# Designing a nanobody against a cupin domain-containing protein from Chloroflexota

Target sequence: MTLRIIRADEGETVRRTGQPIFEGEVHGHALTGNDSQHIGASLVHFSPGGRTRMHRHTSEQFLFVVSGIGQVGDHDGASTISTGDAVVLPPNTDHWHGAGDTHSPMTHLTVMRTDSETTVL

Starting nanobody, numbered sequentially rather than by an antibody scheme: QVQLQESGGGLVQPGGSLRLSCAASGFTIQRYAMGWFRQAPGKEREFVAASILGGRKTNYADSVKGRFTISTDNAKNTVYLQMNSLNSGDTAVYYCAARQFHGFSSSDEEWYDYWGQGTQVTVSS

A model of the two together, with the target as the first chain:
Amino acid sequence: MTLRIIRADEGETVRRTGQPIFEGEVHGHALTGNDSQHIGASLVHFSPGGRTRMHRHTSEQFLFVVSGIGQVGDHDGASTISTGDAVVLPPNTDHWHGAGDTHSPMTHLTVMRTDSETTVL
Amino acid sequence: QVQLQESGGGLVQPGGSLRLSCAASGFTIQRYAMGWFRQAPGKEREFVAASILGGRKTNYADSVKGRFTISTDNAKNTVYLQMNSLNSGDTAVYYCAARQFHGFSSSDEEWYDYWGQGTQVTVSS
């Protein structure tokens, strides 16, 4: 397997609005596709008010805020995250993230193992 | 414009075989997880098979393991379902589906972004 450059204009941005894990307007753009055996990576674009519902993954989830202002939360509350912030979510930990009530759009990178399983609460 | 078009359904005797095809347009299946689901009359739609990571990993419902094989041809942008040893419990409308993001359950239909219109498979004596 040789070096693969995935260009910024490669692939499709897909509307994810209405999927069970999401509230509000959400779009996704896969980065790794089948270019990586073990790492699933994508961009997730949240319009203001957009967010995930509470969910968990069987693997760690890494988030990196590419632009805007958003939130990450759990059953105890929410924390604001902004451009340049990173979040590490341990396996099997209930959480949510998105633009939330910040009145800002937010885009983050998400990274997980390709064999991760997600449960939406 | 994204489209999934199933073909290859029909009538078949018990113990027979069919091969379903699903041609994709408007996107490349190589970057997507591809799945087959089916819905029998009066029942909920259920998972049949999935091909993820460009075909490097496959998953099957227990009821079809060993009898059905999912495969992909990226050059033709087509996914297939080879169905062998068919029985009356396999009678259903079969749907092809696609999702972009990896790392989610391949058996949960809620994660699939695009759906075909379905092709009828009828197993009758």
């Amino acid at each position: 397997m040789t070096l693969r450059i995935i260009r910024a204009d490669e692939g499709e941005t897909v509307r994810r609005t209405g999927q069970p894990i999401f509230e509000g307007e959400v779009h996704g753009h896969a980065l790794t596709g089948n270019d990586s055996q073990h790492i699933g990576a994508s961009l997730v674009h949240f319009s203001p008010g957009g967010r995930t519902r509470m969910h968990r993954h069987t693997s760690e989830q890494f988030l990196f805020v590419v632009s805007g202002i958003g939130q990450v939360g759990d059953h105890d509350g929410a924390s604001t995250i902004s451009t340049g912030d990173a979040v590490v979510l341990p396996p099997n930990t209930d959480h949510w993230h998105g633009a939330g009530d910040t009145h800002s759009p937010m885009t983050h990178l998400t990274v997980m193992r390709t064999d991760s399983e997600t449960t939406v609460l | 414009q994204v489209q999934l078009q199933e073909s290859g359904g029909g009538l078949v005797q018990p113990g027979g075989s069919l091969r379903l095809s699903c041609a994709a347009s408007g996107f490349t299946i190589q970057r997507y997880a591809m799945g087959w689901f089916r819905q029998a009359p009066g029942k909920e739609r259920e998972f049949v098979a999935a091909s993820i990571l460009g075909g490097r990993k496959t998953n099957y419902a227990d009821s079809v393991k060993g009898r059905f094989t999912i495969s992909t041809d990226n050059a033709k942008n087509t996914v297939y379902l080879q169905m062998n040893s068919l029985n009356s419990g396999d009678t259903a409308v079969y749907y092809c589906a696609a999702r972009q993001f990896h790392g989610f359950s391949s058996s949960d239909e809620e994660w699939y972004d695009y759906w075909g219109q379905g092709t009828q498979v009828t197993v009758s004596s």

Every structure and binding outcome here is a computational prediction, and none comes from an assay.

## The binder's CDR3 loop

Step 1. The starting binder is the current lead, and it has no reliable modelled position on the target, so its residues have no known partners. What does D113Y, an acid-to-aromatic replacement in CDR3, do to the interaction?

Prediction: it loosens the interaction. The variant cannot be placed reliably either, so no contact explains the loss. The starting binder stays.

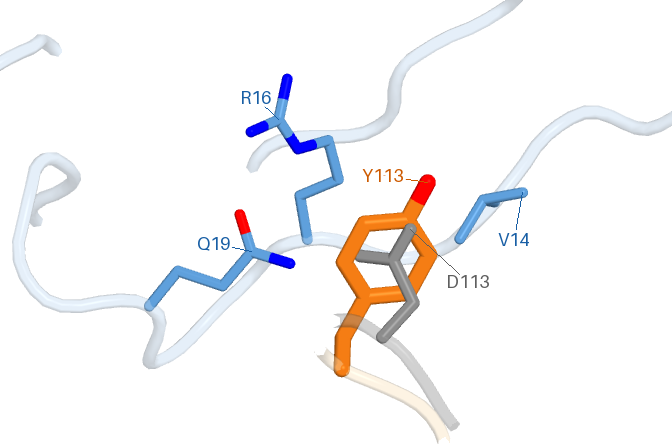
Close-up of D113Y with target Val14, Arg16 and Gln19, showing the old side chain in gray, the new one in orange and target residues in blue. In every panel, a dashed line is a polar contact in that particular model; a bond that most other predictions lack is treated as absent in the text.

Step 2. Would H102F, which trades a polar ring in CDR3 for a hydrophobic one, be a gain or a loss for binding?

Prediction: neither one. The pose remains uncertain. The two rings may be similar enough in size to substitute for each other, but the replacement is not kept.

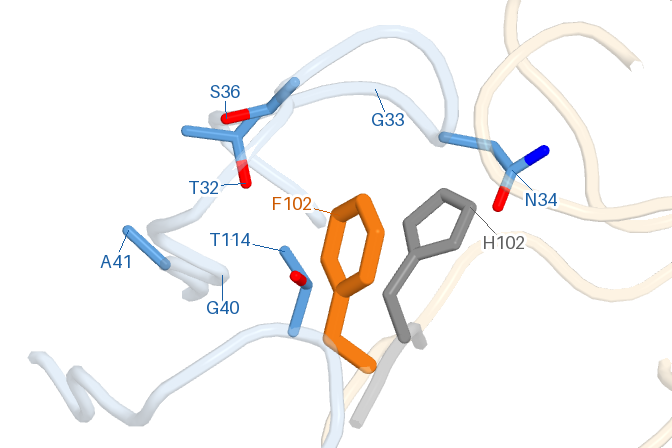
Close-up of H102F with target Gly33, Asn34, Gly40 and Thr114.

Step 3. E110D shortens an acidic CDR3 side chain by one carbon. Will the target be bound less tightly?

Prediction: no, about equally tightly. The charge is preserved, which may be why little changes, though there is still no dependable pose. The current lead is unchanged.

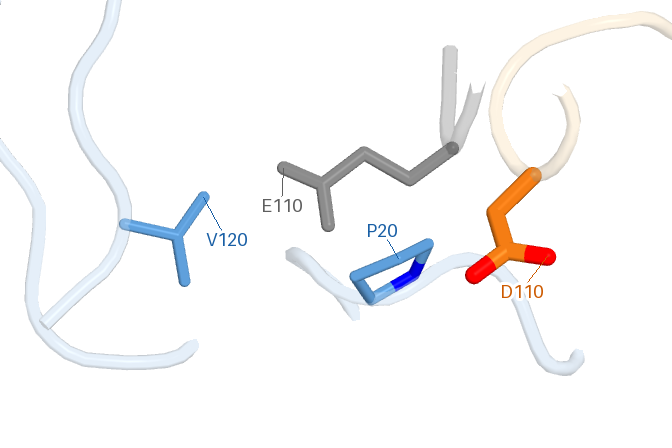
Close-up of E110D with target Pro20 and Val120.

## Across the three binding loops

Step 4. R31K keeps a positive charge in CDR1, G54S adds a small polar side chain to CDR2, and S106A removes a hydroxyl from CDR3. Do they give better affinity than the current lead has?

Prediction: no, poorer affinity. With three replacements and no trustworthy pose, the blame cannot be assigned. The set is dropped.

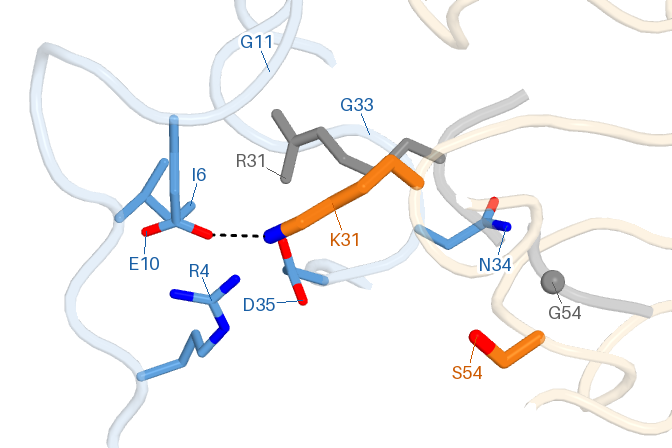
Close-up of R31K and G54S with target Arg4, Glu10, Asn34 and Asp35.

Step 5. What verdict would you give Y114V, which puts a short, branched side chain in place of a tyrosine at the end of CDR3?

Prediction: unfavourable; binding goes down. The ring could support the loop or touch the target, but the uncertain model cannot say which. The binder keeps Tyr114.

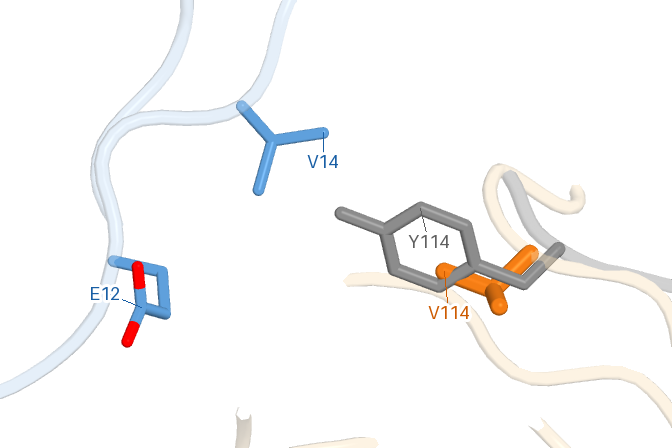
Close-up of Y114V with target Glu12 and Val14.

Step 6. Y32G removes an entire aromatic side chain from CDR1. Say what this does to the interaction.

Prediction: it loosens the interaction. No contacts can be read with confidence. Glycine gives up packing surface and makes a backbone more flexible, and either could be costly. The binder keeps Tyr32.

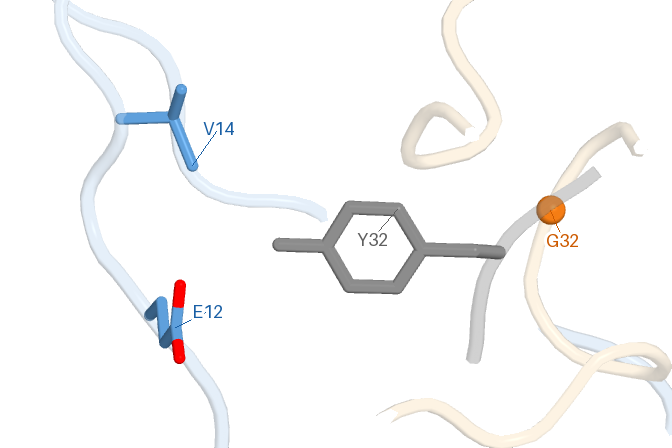
Close-up of Y32G with target Glu12 and Val14.

Step 7. L53G and R56S shrink two CDR2 side chains, while F104H makes a CDR3 ring more polar. Would the combination be a gain or a loss?

Prediction: a loss. Reduced hydrophobic surface is one possible cause, but the pose is unresolved and the three effects cannot be separated. None is retained.

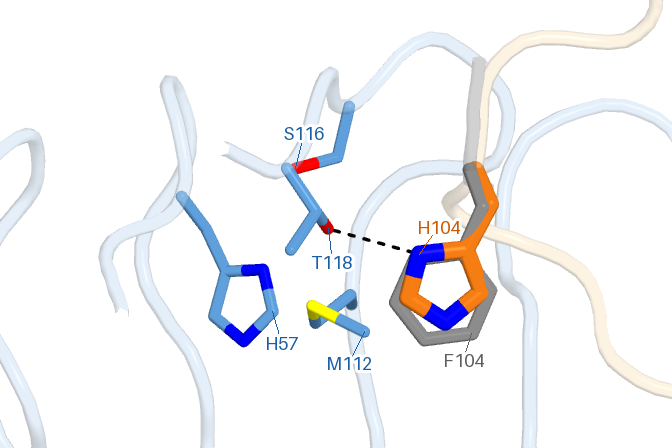
Close-up of F104H with target His57, Met112, Ser116 and Thr118.

Step 8. Q30Y and R56Y bring tyrosines into CDR1 and CDR2, and F104D puts an acid into CDR3. Will the target be bound less tightly?

Prediction: yes, less tightly. No reliable pose emerges to explain it, and the set is discarded. Like the previous one, it removes both Arg56 and Phe104 from the binder.

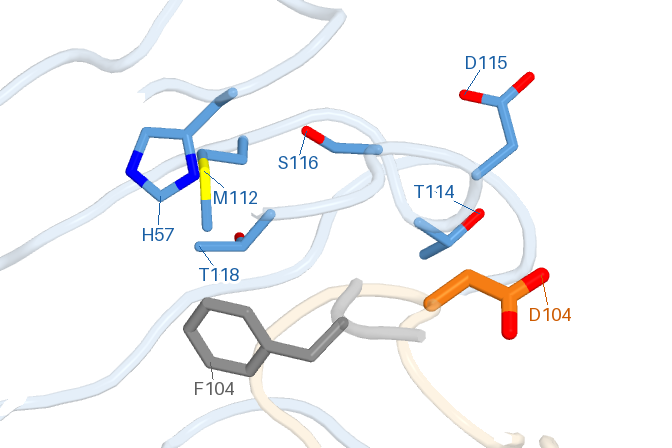
Close-up of F104D with target His57, Met112, Thr114 and Asp115.

Step 9. Does F104K alone, a flexible, positively charged side chain in place of the CDR3 ring, give better affinity than the current lead has?

Prediction: no, poorer affinity. This time the loss belongs to a single position. The pose is still unsettled, but the results with histidine, aspartate and lysine all fit a preference for a hydrophobic ring. The binder keeps Phe104.

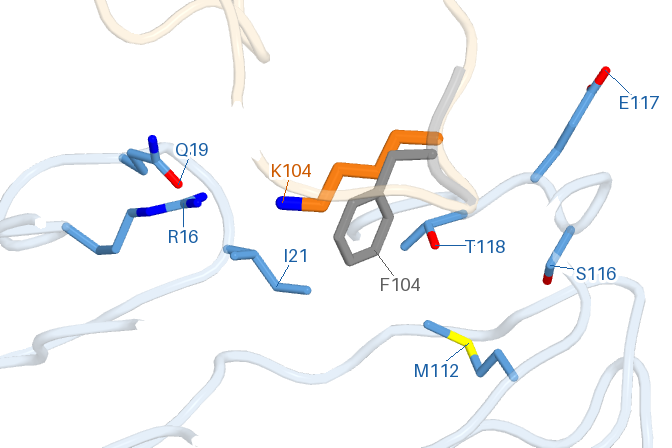
Close-up of F104K with target Arg16, Gln19, Ile21 and Thr118.

Step 10. What verdict would you give Y112N, which exchanges a CDR3 aromatic for a small amide?

Prediction: unfavourable; binding goes down. The tyrosine may help shape the loop, although there are no dependable contacts to support that idea. The starting binder remains the current lead.

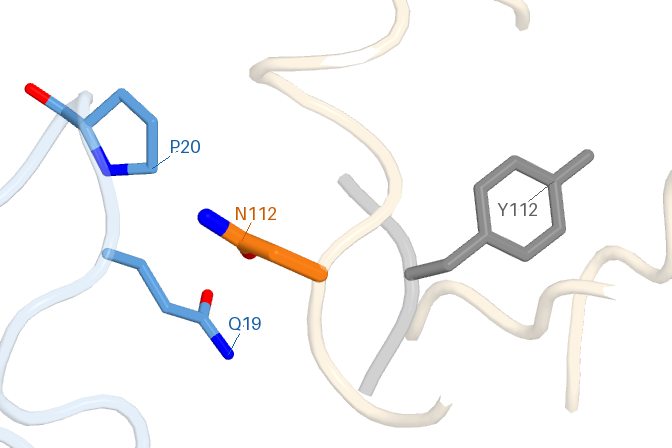
Close-up of Y112N with target Gln19 and Pro20.

## CDR1 and CDR2 alongside CDR3

Step 11. R31K and G54S return, now with W111Y, which gives CDR3 a smaller aromatic bearing a hydroxyl. None of the old residues has an established partner. Say what the three do to the interaction.

Prediction: they tighten the interaction, and the variant becomes the current lead, with a pose that can be interpreted. Binder Lys31 forms a salt bridge with target Glu10, though it also lies near the like charge of target Arg4. Binder Lys31 and Ser54 both make backbone-to-backbone hydrogen bonds with target Asn34.

Binder Tyr111 rests against the target loop of Gln19, Pro20 and Ile21 and hydrogen-bonds to the Ile21 backbone. Tyrosine suits such a site because it offers both a flat surface and a polar tip. The contrast with step 4 is suggestive, but that variant also carried S106A, so W111Y cannot take sole credit.

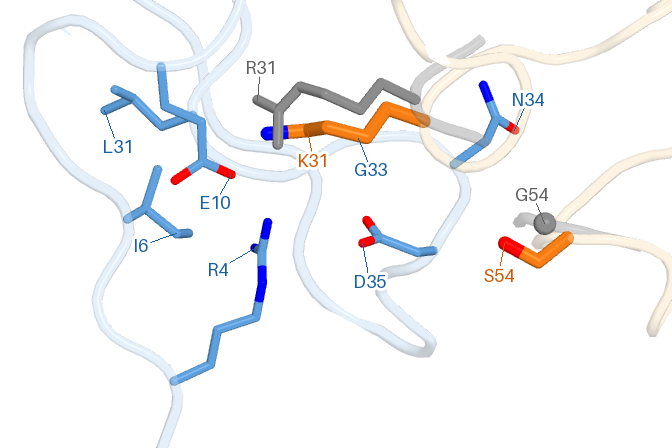
Close-up of R31K and G54S with target Arg4, Glu10, Asn34 and Asp35.

Step 12. Binder Gln30 grazes target Asn34 and Asp35, and binder Ala33 just reaches Asn34. Binder His102 hydrogen-bonds to the backbone of target Gly33 and lies against Asn34, Gly40 and Thr114. Would Q30S, A33P and H102F together be a gain or a loss?

Prediction: neither one. Binder Ser30 makes a backbone hydrogen bond to target Asn34, which Pro33 only brushes. Binder Phe102 loses the histidine's hydrogen bond but sits against target Gly33 and Thr114, and binder Tyr32 also meets Gly33. Gains and losses may cancel, and the set is not kept.

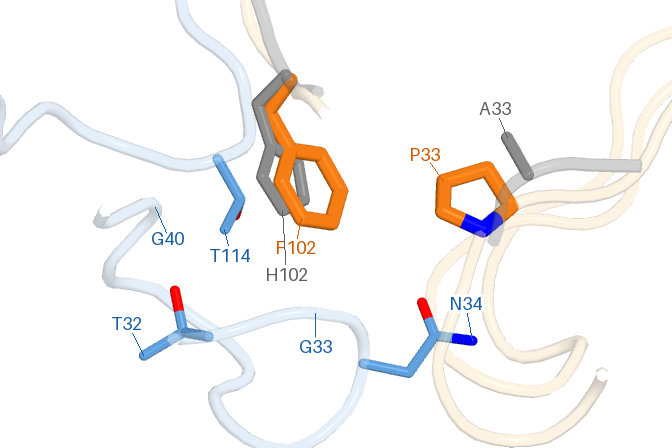
Close-up of H102F and A33P with target Gly33, Asn34, Gly40 and Thr114.

Step 13. Binder Glu110 in CDR3 leans on target Pro20. Will the target be bound less tightly after E110D in this background?

Prediction: no, more tightly, and Asp110 is carried forward. It still touches target Pro20, while binder His102 loses its contact with target Asn34, so the contacts do not explain the gain. The same replacement was neutral in step 3, which shows that its effect depends on the rest of the binder.

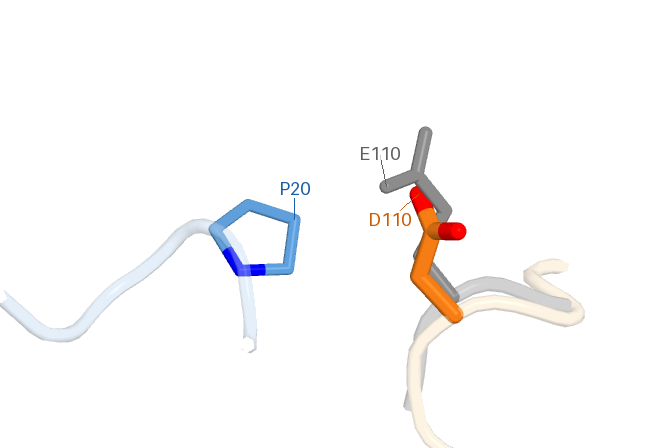
Close-up of E110D with target Pro20.

Step 14. Binder Tyr32 makes a backbone hydrogen bond to target Asn34, which binder Ala33 and CDR2's Ile52 touch only lightly. Do Y32G, A33M and I52W give better affinity than the current lead has?

Prediction: no, far poorer affinity, and the reliable pose is lost. Two larger side chains may crowd the region by target Asn34 while glycine loosens CDR1. Y32G was harmful alone in the starting binder, but its share here is unknown. All three are dropped.

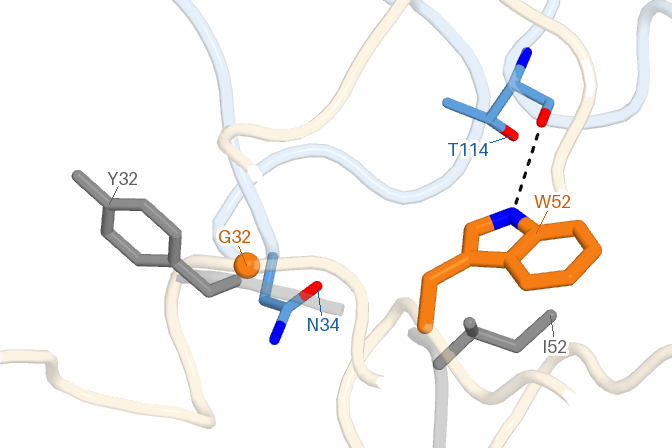
Close-up of Y32G and I52W with target Asn34 and Thr114.

## The binder surface facing Asn34 and nearby target residues

Step 15. Binder His102 hydrogen-bonds to the backbone of target Gly33 and fits against Gly40 and Thr114. What verdict would you give H102S?

Prediction: unfavourable; binding goes down. Binder Ser102 holds no steady contact. Its neighbour Phe101 leaves target Arg16, Gly28 and His29 for Gly40 and Thr114, and binder Gln100 gains a hydrogen bond to target Arg16. Serine is probably too small to fill the site, letting the loop shift. Phenylalanine's neutral results also suggest that bulk matters here. His102 stays.

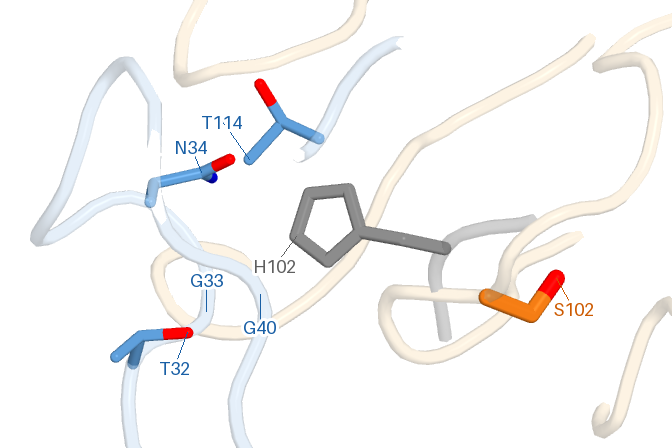
Close-up of H102S with target Gly33, Asn34, Gly40 and Thr114.

Step 16. Binder Ile52 makes only glancing contact with target Asn34. Say what I52F alone does to the interaction.

Prediction: it loosens the interaction greatly. Phe52 makes the same marginal contact, but binder Phe101 loses the target strand residues Gly28, His29 and Ala30. A new salt bridge between binder Asp113 and target Arg16 does not compensate. The ring may disturb how the binder's loops fit together, which would also fit the tryptophan in step 14. Ile52 stays.

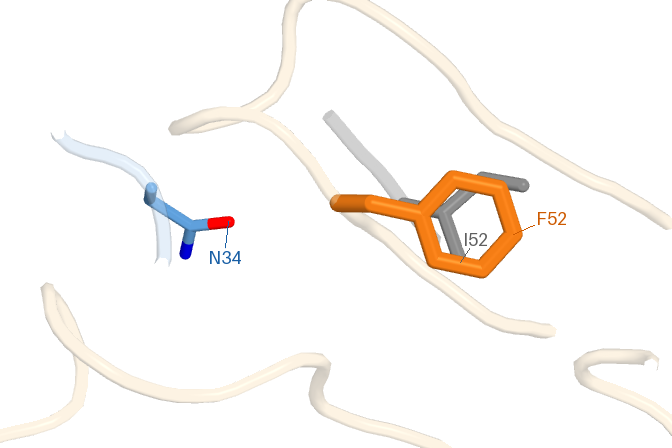
Close-up of I52F with target Asn34.

Step 17. Binder Ala33 skims target Asn34, His102 has its Gly33 hydrogen bond and its packing against Gly40 and Thr114, and binder Phe104 lies on target Ile21 and Thr118. Would A33T, H102F and F104Y be a gain or a loss?

Prediction: a loss. Binder Thr33 has no lasting contact, and Phe102 keeps the packing without the hydrogen bond. Binder Tyr104 keeps both partners and adds a hydrogen bond to target Arg16. H102F was tolerated before, so the other two are suspects, but neither is isolated. The set is discarded.

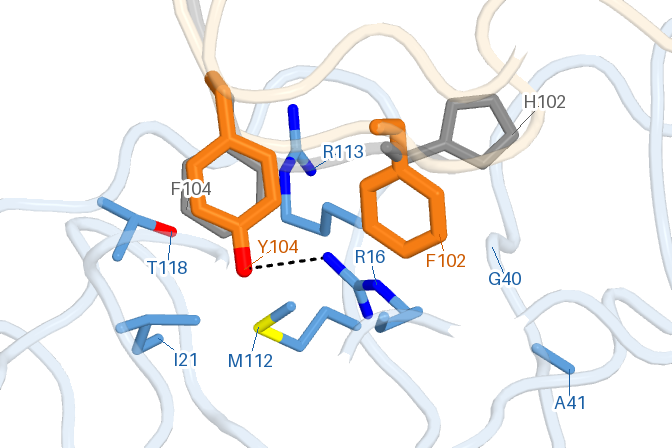
Close-up of H102F and F104Y with target Arg16, Ile21, Gly40 and Thr118.

Step 18. Binder Gln100 in CDR3 makes only faint contact with target Glu12, Val14 and Ala30. Will the target be bound less tightly after Q100V?

Prediction: no, more tightly, and Val100 is kept. It packs against target Val14, where a compact hydrophobic side chain probably fits better than a flexible amide. Elsewhere, binder Gln1 gains a backbone hydrogen bond to target Glu12, and binder Lys31 bonds to the backbone of target Leu31.

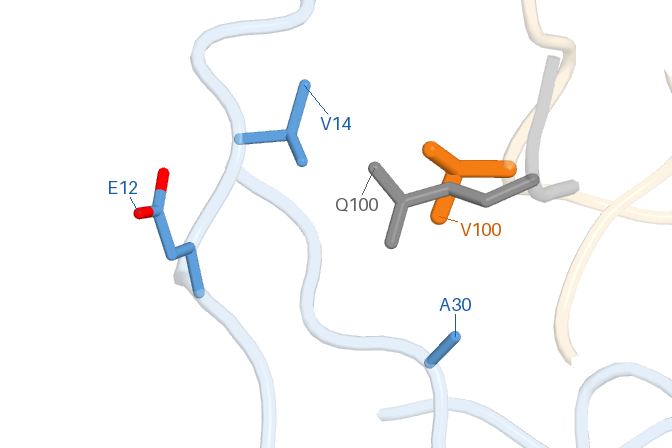
Close-up of Q100V with target Glu12, Val14 and Ala30.

## The whole interface

The best design carries R31K, G54S, Q100V, E110D and W111Y. It is predicted to bind far better than the start, with moderate confidence in the modelled interface.

Final sequence: QVQLQESGGGLVQPGGSLRLSCAASGFTIQKYAMGWFRQAPGKEREFVAASILSGRKTNYADSVKGRFTISTDNAKNTVYLQMNSLNSGDTAVYYCAARVFHGFSSSDEDYYDYWGQGTQVTVSS

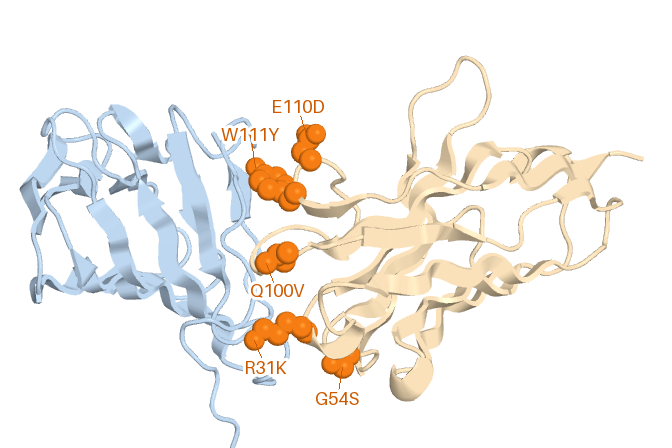
The final complex, with the target in pale blue, the binder in pale orange and side chains that differ from the start as orange spheres.

The predictions favor a CDR3 that covers the target with hydrophobic and aromatic side chains. Binder Val100 and Tyr114 meet target Val14, while binder Phe101 spans Val14, Arg16, Ser42 and the strand from Gly28 to Ala30. Position 102 seems to need a ring against target Gly33 and Thr114. Binder Phe104 and Tyr111 share target Ile21, and Tyr111 and Asp110 rest on target Pro20.

Polar contacts complete the modelled fit. The backbones of binder residues 30 to 32 hydrogen-bond to target Asn34, and that of binder Gly103 to target Thr118. Binder Asp113 bonds to target Gln19. A positive side chain at binder position 31 suits the nearby acids, with Lys31 pairing with target Asp35 in the final model.

The predictions argue against an aromatic at binder position 52 or 113, a small residue at 102, a charge at 104, and removing the tyrosines at 32, 112 and 114. The evidence for 32, 104 and 112 to 114 is less secure, since it comes mainly from designs without a reliable pose.